Biochemist: The target is a DUF3224 domain-containing protein from Jaapia argillacea MUCL 33604: MPSIYTSTVMNKWDEDQTIEDTPRVTPAHAIFDLPEVKGKTATELIMSHLPDGNAAYVYAETITAEDFDGKKGSFIVQGSGIWDGKEHKATGTFEVVEGSGTGELKGIKGKGFSENTPKHGYRFEVTF

The starting antibody Fv, with each chain numbered sequentially, is: VH: EVQLVQSGAEVKKPGASVKVSCKASGYNITSYYMYWVRQAPGQGLEWIGEIYAGFGEKNFNEKFKSRATLTVDTSTSTAYLELSSLRSEDTAVYYCARLQLDSYWGQGTLVTVSS VL: DIQMTQSPSSLSASVGDRVTITCKASQNIYKALAWFQQKPGKAPKGLIYSASTLQSGVPSRFSGSGSGTDFTLTISSLQPEDFATYYCQQDFDDSATFGQGTKVEIK

This is the structural model for those sequences.
Amino acid sequence: MPSIYTSTVMNKWDEDQTIEDTPRVTPAHAIFDLPEVKGKTATELIMSHLPDGNAAYVYAETITAEDFDGKKGSFIVQGSGIWDGKEHKATGTFEVVEGSGTGELKGIKGKGFSENTPKHGYRFEVTF
Amino acid sequence: EVQLVQSGAEVKKPGASVKVSCKASGYNITSYYMYWVRQAPGQGLEWIGEIYAGFGEKNFNEKFKSRATLTVDTSTSTAYLELSSLRSEDTAVYYCARLQLDSYWGQGTLVTVSS
Amino acid sequence: DIQMTQSPSSLSASVGDRVTITCKASQNIYKALAWFQQKPGKAPKGLIYSASTLQSGVPSRFSGSGSGTDFTLTISSLQPEDFATYYCQQDFDDSATFGQGTKVEIK
């Protein structure tokens, strides 16, 4: 089974920094570049910040790629993860929203994993 | 235009420390890792470590971990490598670099360690 | 640490030749591989990232291929300005190791 992988490079992270209370819930908006698929994300997150400095989050994001295993198009993933505030690492899982694929990615479905964001990035287990 | 401009050459004695600066311009330094790489005379490129200023993550080559300190001052967009307990074999050109997507390298800083 | 092994260590070729340099990773790094060129006395210059993406401003005679553990840099028609040392570099895990370099000499 060929896995598809891309690192992530954080282009933008927009989250309201004026909210200091913990626990708190804040929306965040992000853009990540995805070099190994010649792509980028448009990401919407809900962050749950904990008193101990850790966080949990849920998100939906549009991935647009020029070279997703040789295919051009876009699709949506939805997922969740945790932020370890001590180690400065994020891990999570996501699923492809069926029906979201465009272009050569029409019909894409499956799941994936994120680890050590922003550097380790995403590993996809998908079919077309 | 992305540029990385490093501090000037240093001459040090064994046992001293050196702090090399790398001023970034033309991009948001908090969005990318800053890599530190050295090259001894006649040798290849050797990764020292990297720092992500956005969230403070640091990774080090185990060879340097006990002697290297990486920092970033985001208000001046300047990254720093400090290498302590210098030895003659630390004589090298030290580079800062952004190696994600298109790469950009500083001009290099020669550090000479001699008695 | 992921080890990166380049071959050959050096080569000589004529202007116009097709030149191939290989890089092998000690474990699967998918496409997380970059290629750099360095001329004597100069900082390295990026050629390719993510195994096959040509950096801005790099001539199209340079190309990269491979995934997993085996990677190739190709210069389709060697030019006099391509005399340099070439390095591969992985950036898959929380390290960033370089190959030992390949010196390209023009006859």

Structural biologist: All structures and binding outcomes here are computed predictions, not measurements.

Biochemist: Does VH E57H with VL Y30F hurt or help? VH Glu57 grazes target His88 and Lys89, and VL Tyr30 rests on target Ser3 and Tyr5.

Structural biologist: It is predicted to help, making this the current lead. VH His57 packs against target His88, Lys89 and Pro118, while VL Phe30 adds target Arg123 to its contacts. Broader packing at either position could be responsible.

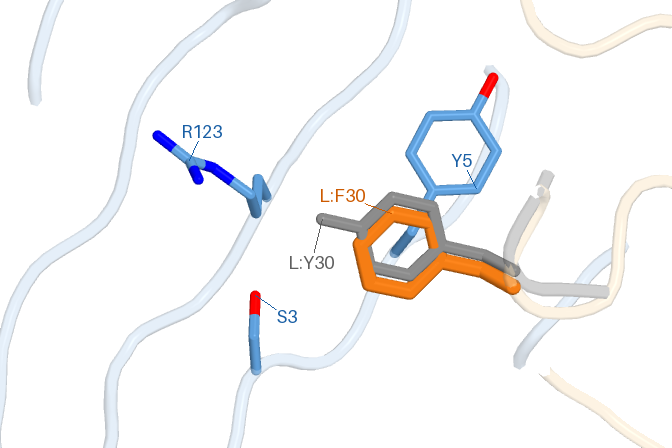
VL Y30F, with the old side chain gray and the new orange, sits beside target Ser3, Tyr5 and Arg123 in blue. In every panel, a dashed line is a polar contact in that particular model; the text follows the consensus of the predictions, so the two can differ.

Biochemist: Would reverting both within VH H57E/Q100E and VL F30Y keep, gain or lose binding? VH Gln100, in CDR-H3, lies against target Val9.

Structural biologist: It is likely to lose a great deal, and no reliable pose emerges. Only Q100E distinguishes this variant from the start, so a charge beside that hydrophobic valine is the probable culprit.

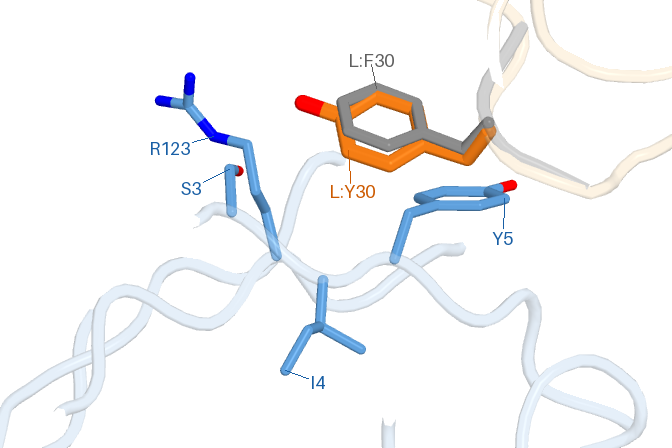
VL F30Y is overlaid on the earlier pose near target Ser3, Ile4, Tyr5 and Arg123.

Biochemist: Does VH Y35P/L101F with VL A32L weaken the interaction? VH Leu101 covers target Val9 and Pro35, VH Tyr35 brushes target Lys119, and VL Ala32 just reaches target Tyr5 and Glu36.

Structural biologist: No, predicted binding is essentially unaffected, and the current lead stays. VH Phe101 adds target Asp33, and VL Leu32 packs where alanine fell short. Contacts lost by VH Ser31 and Tyr32 may offset the gains.

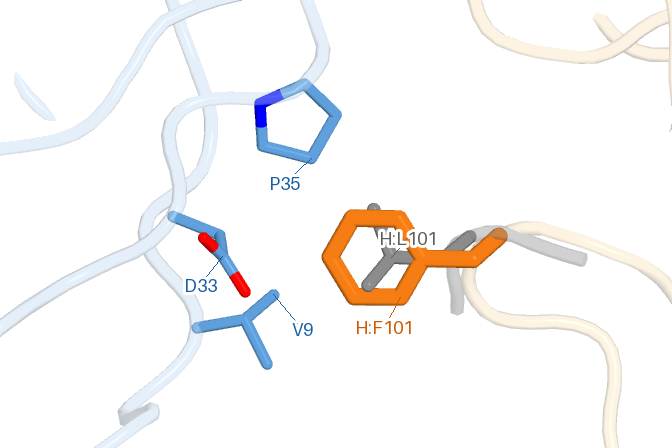
VH L101F appears with target Val9, Asp33 and Pro35.

Biochemist: Is VH Y52S with VL F30L/F92I an improvement? VH Tyr52 skims target Met10, and both VL phenylalanines lean on target Tyr5.

Structural biologist: No, a large predicted regression. VL Leu30 keeps only target Tyr5, VL Ile92 makes glancing contacts, and VH Ser52 makes no steady ones. Removing three aromatic rings probably sacrifices too much packing.

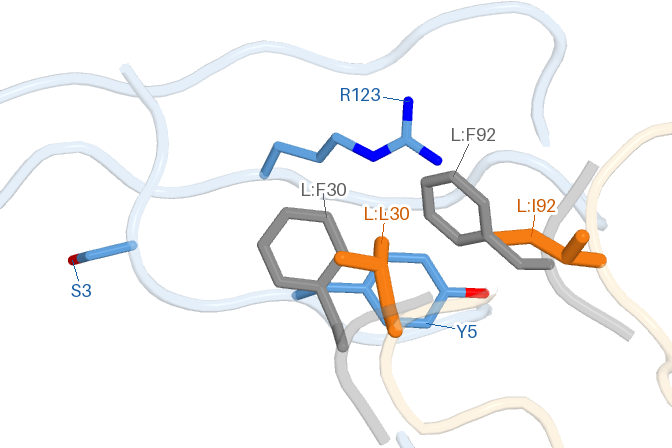
VL F30L/F92I is shown with target Ser3, Tyr5 and Arg123.

Biochemist: Does VH Y33D/N59G with VL D93S gain or lose affinity? VH Tyr33 lies against target Lys119, which VL Asp93 brushes. VH Asn59 grazes target Pro118 and Lys119.

Structural biologist: Predicted affinity falls sharply. VH Asp33 and VL Ser93 hardly reach that loop, and VH Gly59 loses steady contact. The lysine may benefit more from a ring along its hydrocarbon stem than from another acid.

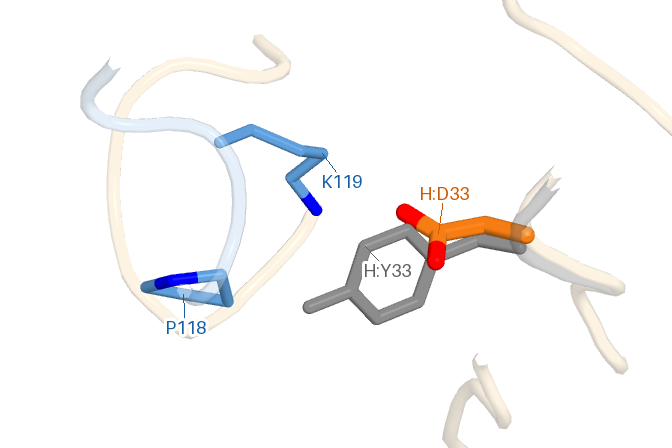
VH Y33D is drawn beside target Pro118 and Lys119.

Biochemist: What happens with VL F30Y/A32V/D94L? VL Phe30 covers target Ser3, Tyr5 and Arg123, VL Ala32 skims target Tyr5 and Glu36, and VL Asp94 grazes target Pro118.

Structural biologist: Predicted binding improves, and this becomes the current lead. VL Val32 and Leu94 turn those light touches into packing, although VL Tyr30 gives up target Arg123. Nonpolar side chains plausibly suit the tyrosine and proline rings, but the mutations' contributions cannot be separated.

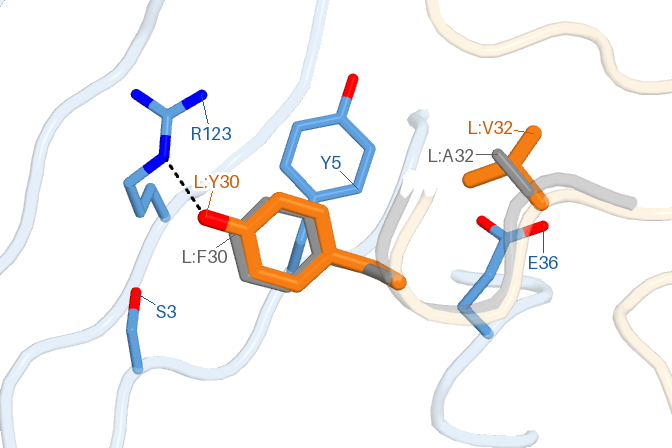
VL F30Y/A32V appears with target Ser3, Tyr5, Glu36 and Arg123.

Biochemist: Does VH E50K/F55A with VL Y30S hurt or help? VH Glu50 forms a salt bridge with target Lys119, VH Phe55 meets target Trp83 and His88, and VL Tyr30 covers target Ser3 and Tyr5.

Structural biologist: It is predicted to hurt badly, leaving no convincing pose. Lysine facing lysine should repel, and two aromatic contacts would disappear too.

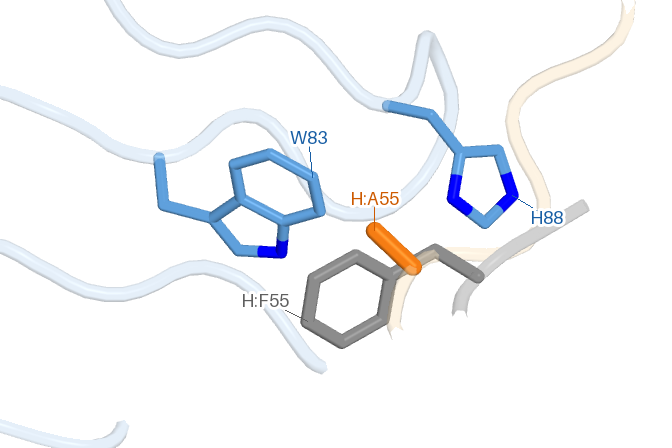
VH F55A is shown beside target Trp83 and His88.

Biochemist: Is VH N59D/L101F expected to keep, gain or lose binding? VH Asn59 brushes target Pro118 and Lys119, and VH Leu101 rests on target Val9 and Pro35.

Structural biologist: It is expected to lose heavily. VH Phe101 again adds target Asp33, VH Ser31 loses its hydrogen bond, and VH Asp59 makes no steady contact. L101F appeared earlier in a neutral variant, so suspicion leans toward N59D, though the backgrounds differ.

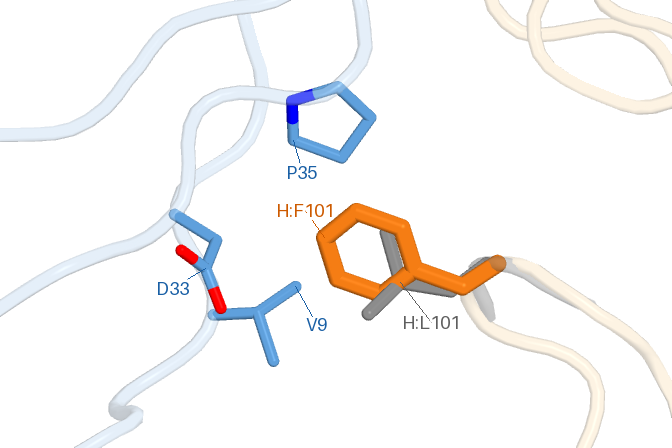
VH L101F is drawn with target Val9, Asp33 and Pro35.

Biochemist: Does VL Y30I/D93G weaken the interaction? VL Tyr30 sits on target Ser3 and Tyr5, while VL Asp93 grazes target Pro118.

Structural biologist: Yes, the modelled interaction weakens. The pose changes, with VL Ile30 on target Met10 and VL Gly93 hydrogen-bonded to target Trp13, backbone to backbone. Losing the ring or loosening CDR-L3 may unsettle the earlier arrangement.

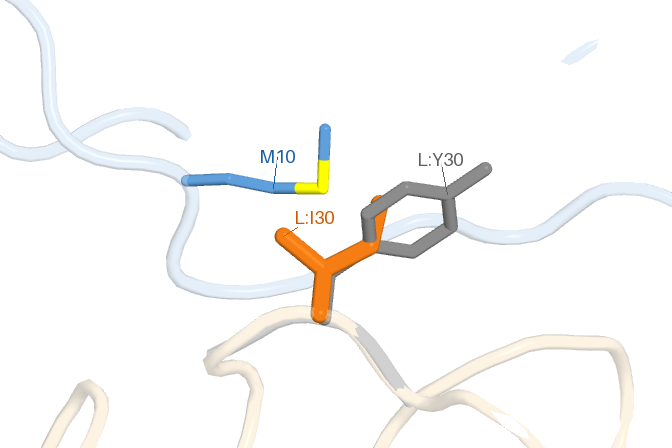
VL Y30I appears near target Met10, with the old binder overlaid on the new pose.

Biochemist: Does VL V32Y/D91W represent an improvement? VL Val32 contacts target Tyr5 and Glu36, and VL Asp91 forms a salt bridge with target Lys119.

Structural biologist: No, a severe predicted regression, without a dependable pose. Tryptophan cannot replace the salt bridge, and either bulky ring might crowd the interface.

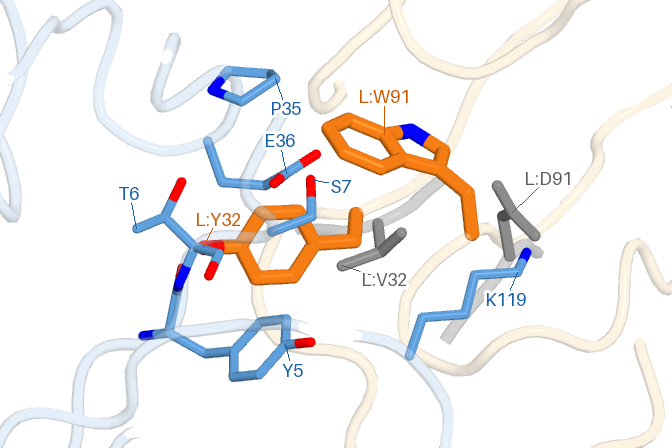
VL V32Y/D91W is overlaid on the earlier pose near target Tyr5, Pro35, Glu36 and Lys119.

Biochemist: Does VH S31D/H57E with VL L94D gain or lose affinity? VH Ser31 hydrogen-bonds to target Met10's backbone, VH His57 skims target Glu87, His88, Lys89 and Pro118, and VL Leu94 covers that proline.

Structural biologist: It loses predicted affinity, despite a salt bridge from VH Glu57 to target Lys89. VH Asp31 lacks the hydrogen bond, and VL Asp94 puts a charge against the proline. Shielding these acids from water may cost more than the bridge returns.

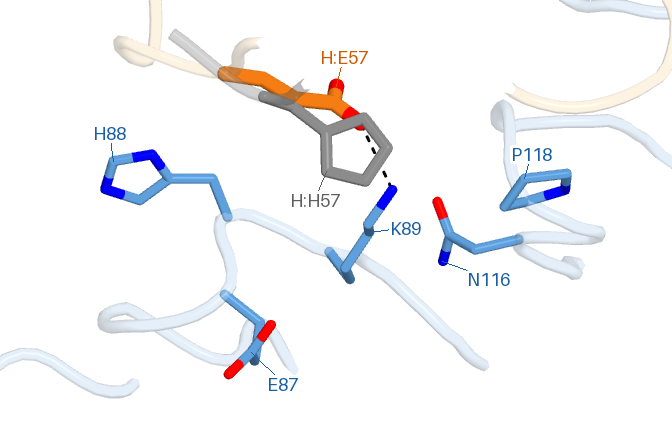
VH H57E is shown with target Glu87, His88, Lys89 and Pro118.

Biochemist: What happens with VH L101F and VL Y49N/S52G? VH Leu101 and the framework residue VL Tyr49 both press on target Pro35, while VL Ser52 brushes target Lys38.

Structural biologist: Computed binding deteriorates greatly, and the pose is uncertain. Losing the tyrosine ring against the proline is one plausible cause among the three mutations.

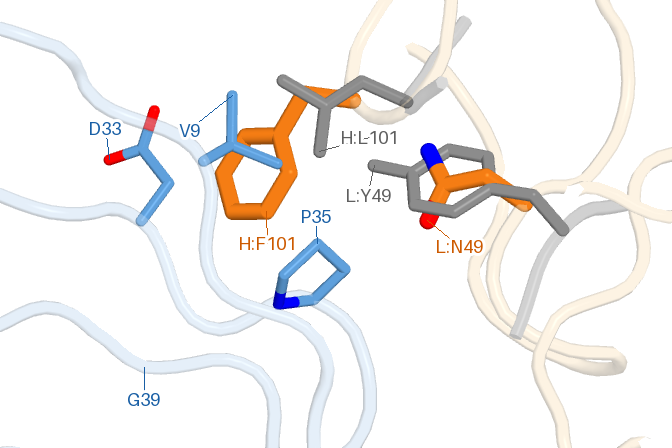
VH L101F and VL Y49N appear with target Val9, Asp33, Pro35 and Gly39.

Biochemist: Does VH S31M/F55Y/H57E hurt or help? VH Ser31 bonds to target Met10's backbone, VH Phe55 rests on target Trp83 and His88, and VH His57 makes light contacts nearby.

Structural biologist: It helps in the prediction and becomes the current lead. VH Met31 packs against target Met10 and Asn11. VH Tyr55 keeps the ring contacts without the former backbone hydrogen bond to target His88, and VH Glu57 stays peripheral. Methionine's longer reach may explain the gain, though no variant isolates it.

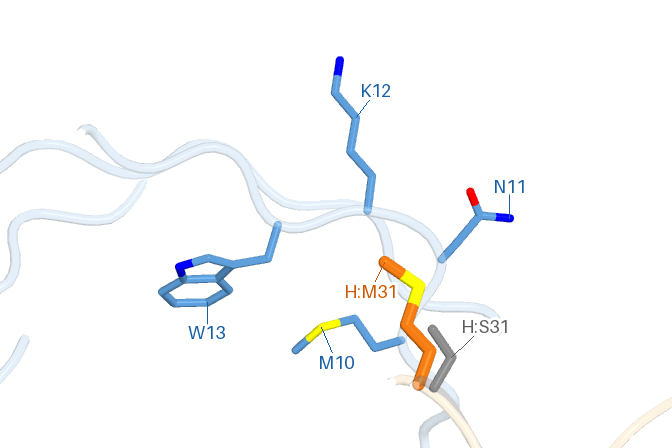
VH S31M is drawn beside target Met10, Asn11, Lys12 and Trp13.

Biochemist: Should VH L101Y with VL D93N/L94H keep, gain or lose binding? VH Leu101 now touches target Val9, Asp33 and Pro35. VL Asp93 skims target Thr117 and Pro118, and VL Leu94 covers the latter.

Structural biologist: A large loss is predicted. VH Tyr101 hydrogen-bonds to target Asp33 but leaves target Val9, and VL Tyr49 comes off target Pro35. VL Asn93 and His94 keep similar contacts, so disturbed hydrophobic packing around CDR-H3 may be responsible.

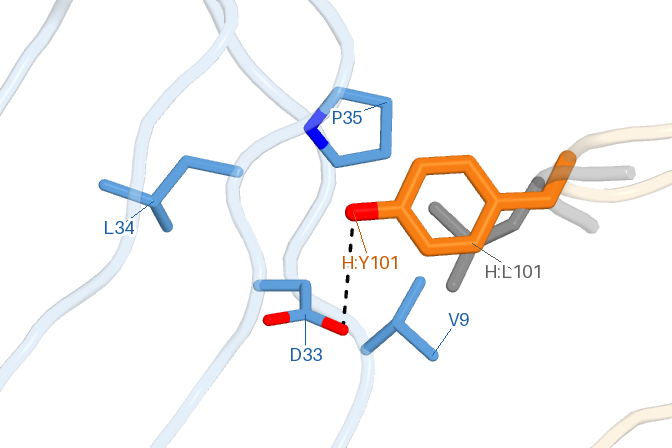
VH L101Y appears with target Val9, Asp33, Leu34 and Pro35.

Biochemist: Does VH Y35D/E50D with VL S50I weaken the interaction? VH Tyr35 grazes target Lys119, which pairs with VH Glu50. VL Ser50 sits against target Pro35 and hydrogen-bonds to target Glu36.

Structural biologist: Yes, predicted binding weakens drastically, with no trustworthy pose. The shorter VH Asp50 may miss the lysine, and isoleucine lacks serine's hydroxyl.

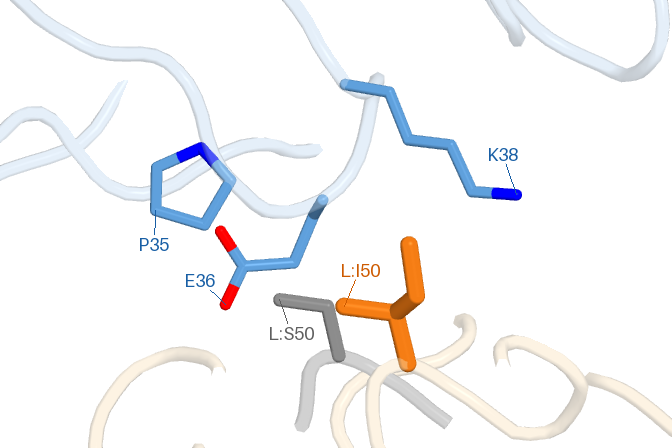
VL S50I is shown with target Pro35, Glu36 and Lys38.

Biochemist: Which design comes out best overall?

Structural biologist: The current lead, carrying VH S31M/F55Y and VL A32V/D94L, is predicted to bind far better than the start: VH: EVQLVQSGAEVKKPGASVKVSCKASGYNITMYYMYWVRQAPGQGLEWIGEIYAGYGEKNFNEKFKSRATLTVDTSTSTAYLELSSLRSEDTAVYYCARLQLDSYWGQGTLVTVSS VL: DIQMTQSPSSLSASVGDRVTITCKASQNIYKVLAWFQQKPGKAPKGLIYSASTLQSGVPSRFSGSGSGTDFTLTISSLQPEDFATYYCQQDFDLSATFGQGTKVEIK

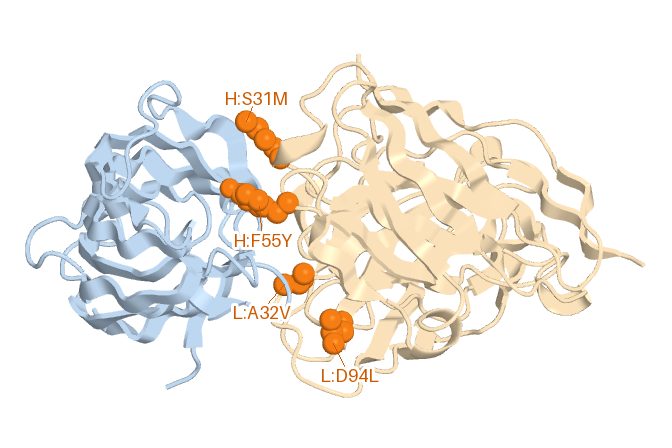
The final complex shows the target in pale blue and the binder in pale orange, with side chains that differ from the start as orange spheres.

Biochemist: What does this target want from a binder?

Structural biologist: The predictions favor surrounding target Lys119 with two acids, VH Glu50 and VL Asp91, and the ring of VH Tyr33. They favor aromatics at VL 30 and 92 against target Tyr5, at VL 49 against target Pro35, and at VH 55 against target Trp83 and His88. Neutral VH Gln100 and Leu101 suit target Val9, while VL Ser50 offers target Glu36 a hydroxyl.

Predicted gains accompany nonpolar packing from VH Met31 on target Met10, VL Val32 on target Tyr5 and VL Leu94 on target Pro118. VH 57 accommodates histidine or glutamate. Because the mutations come in groups, individual preferences remain inferences, but the predictions argue against stripping interface rings, disrupting the lysine's salt bridges, enlarging VH 101 to an aromatic, or adding acids at VH 31, 33, 59 or 100.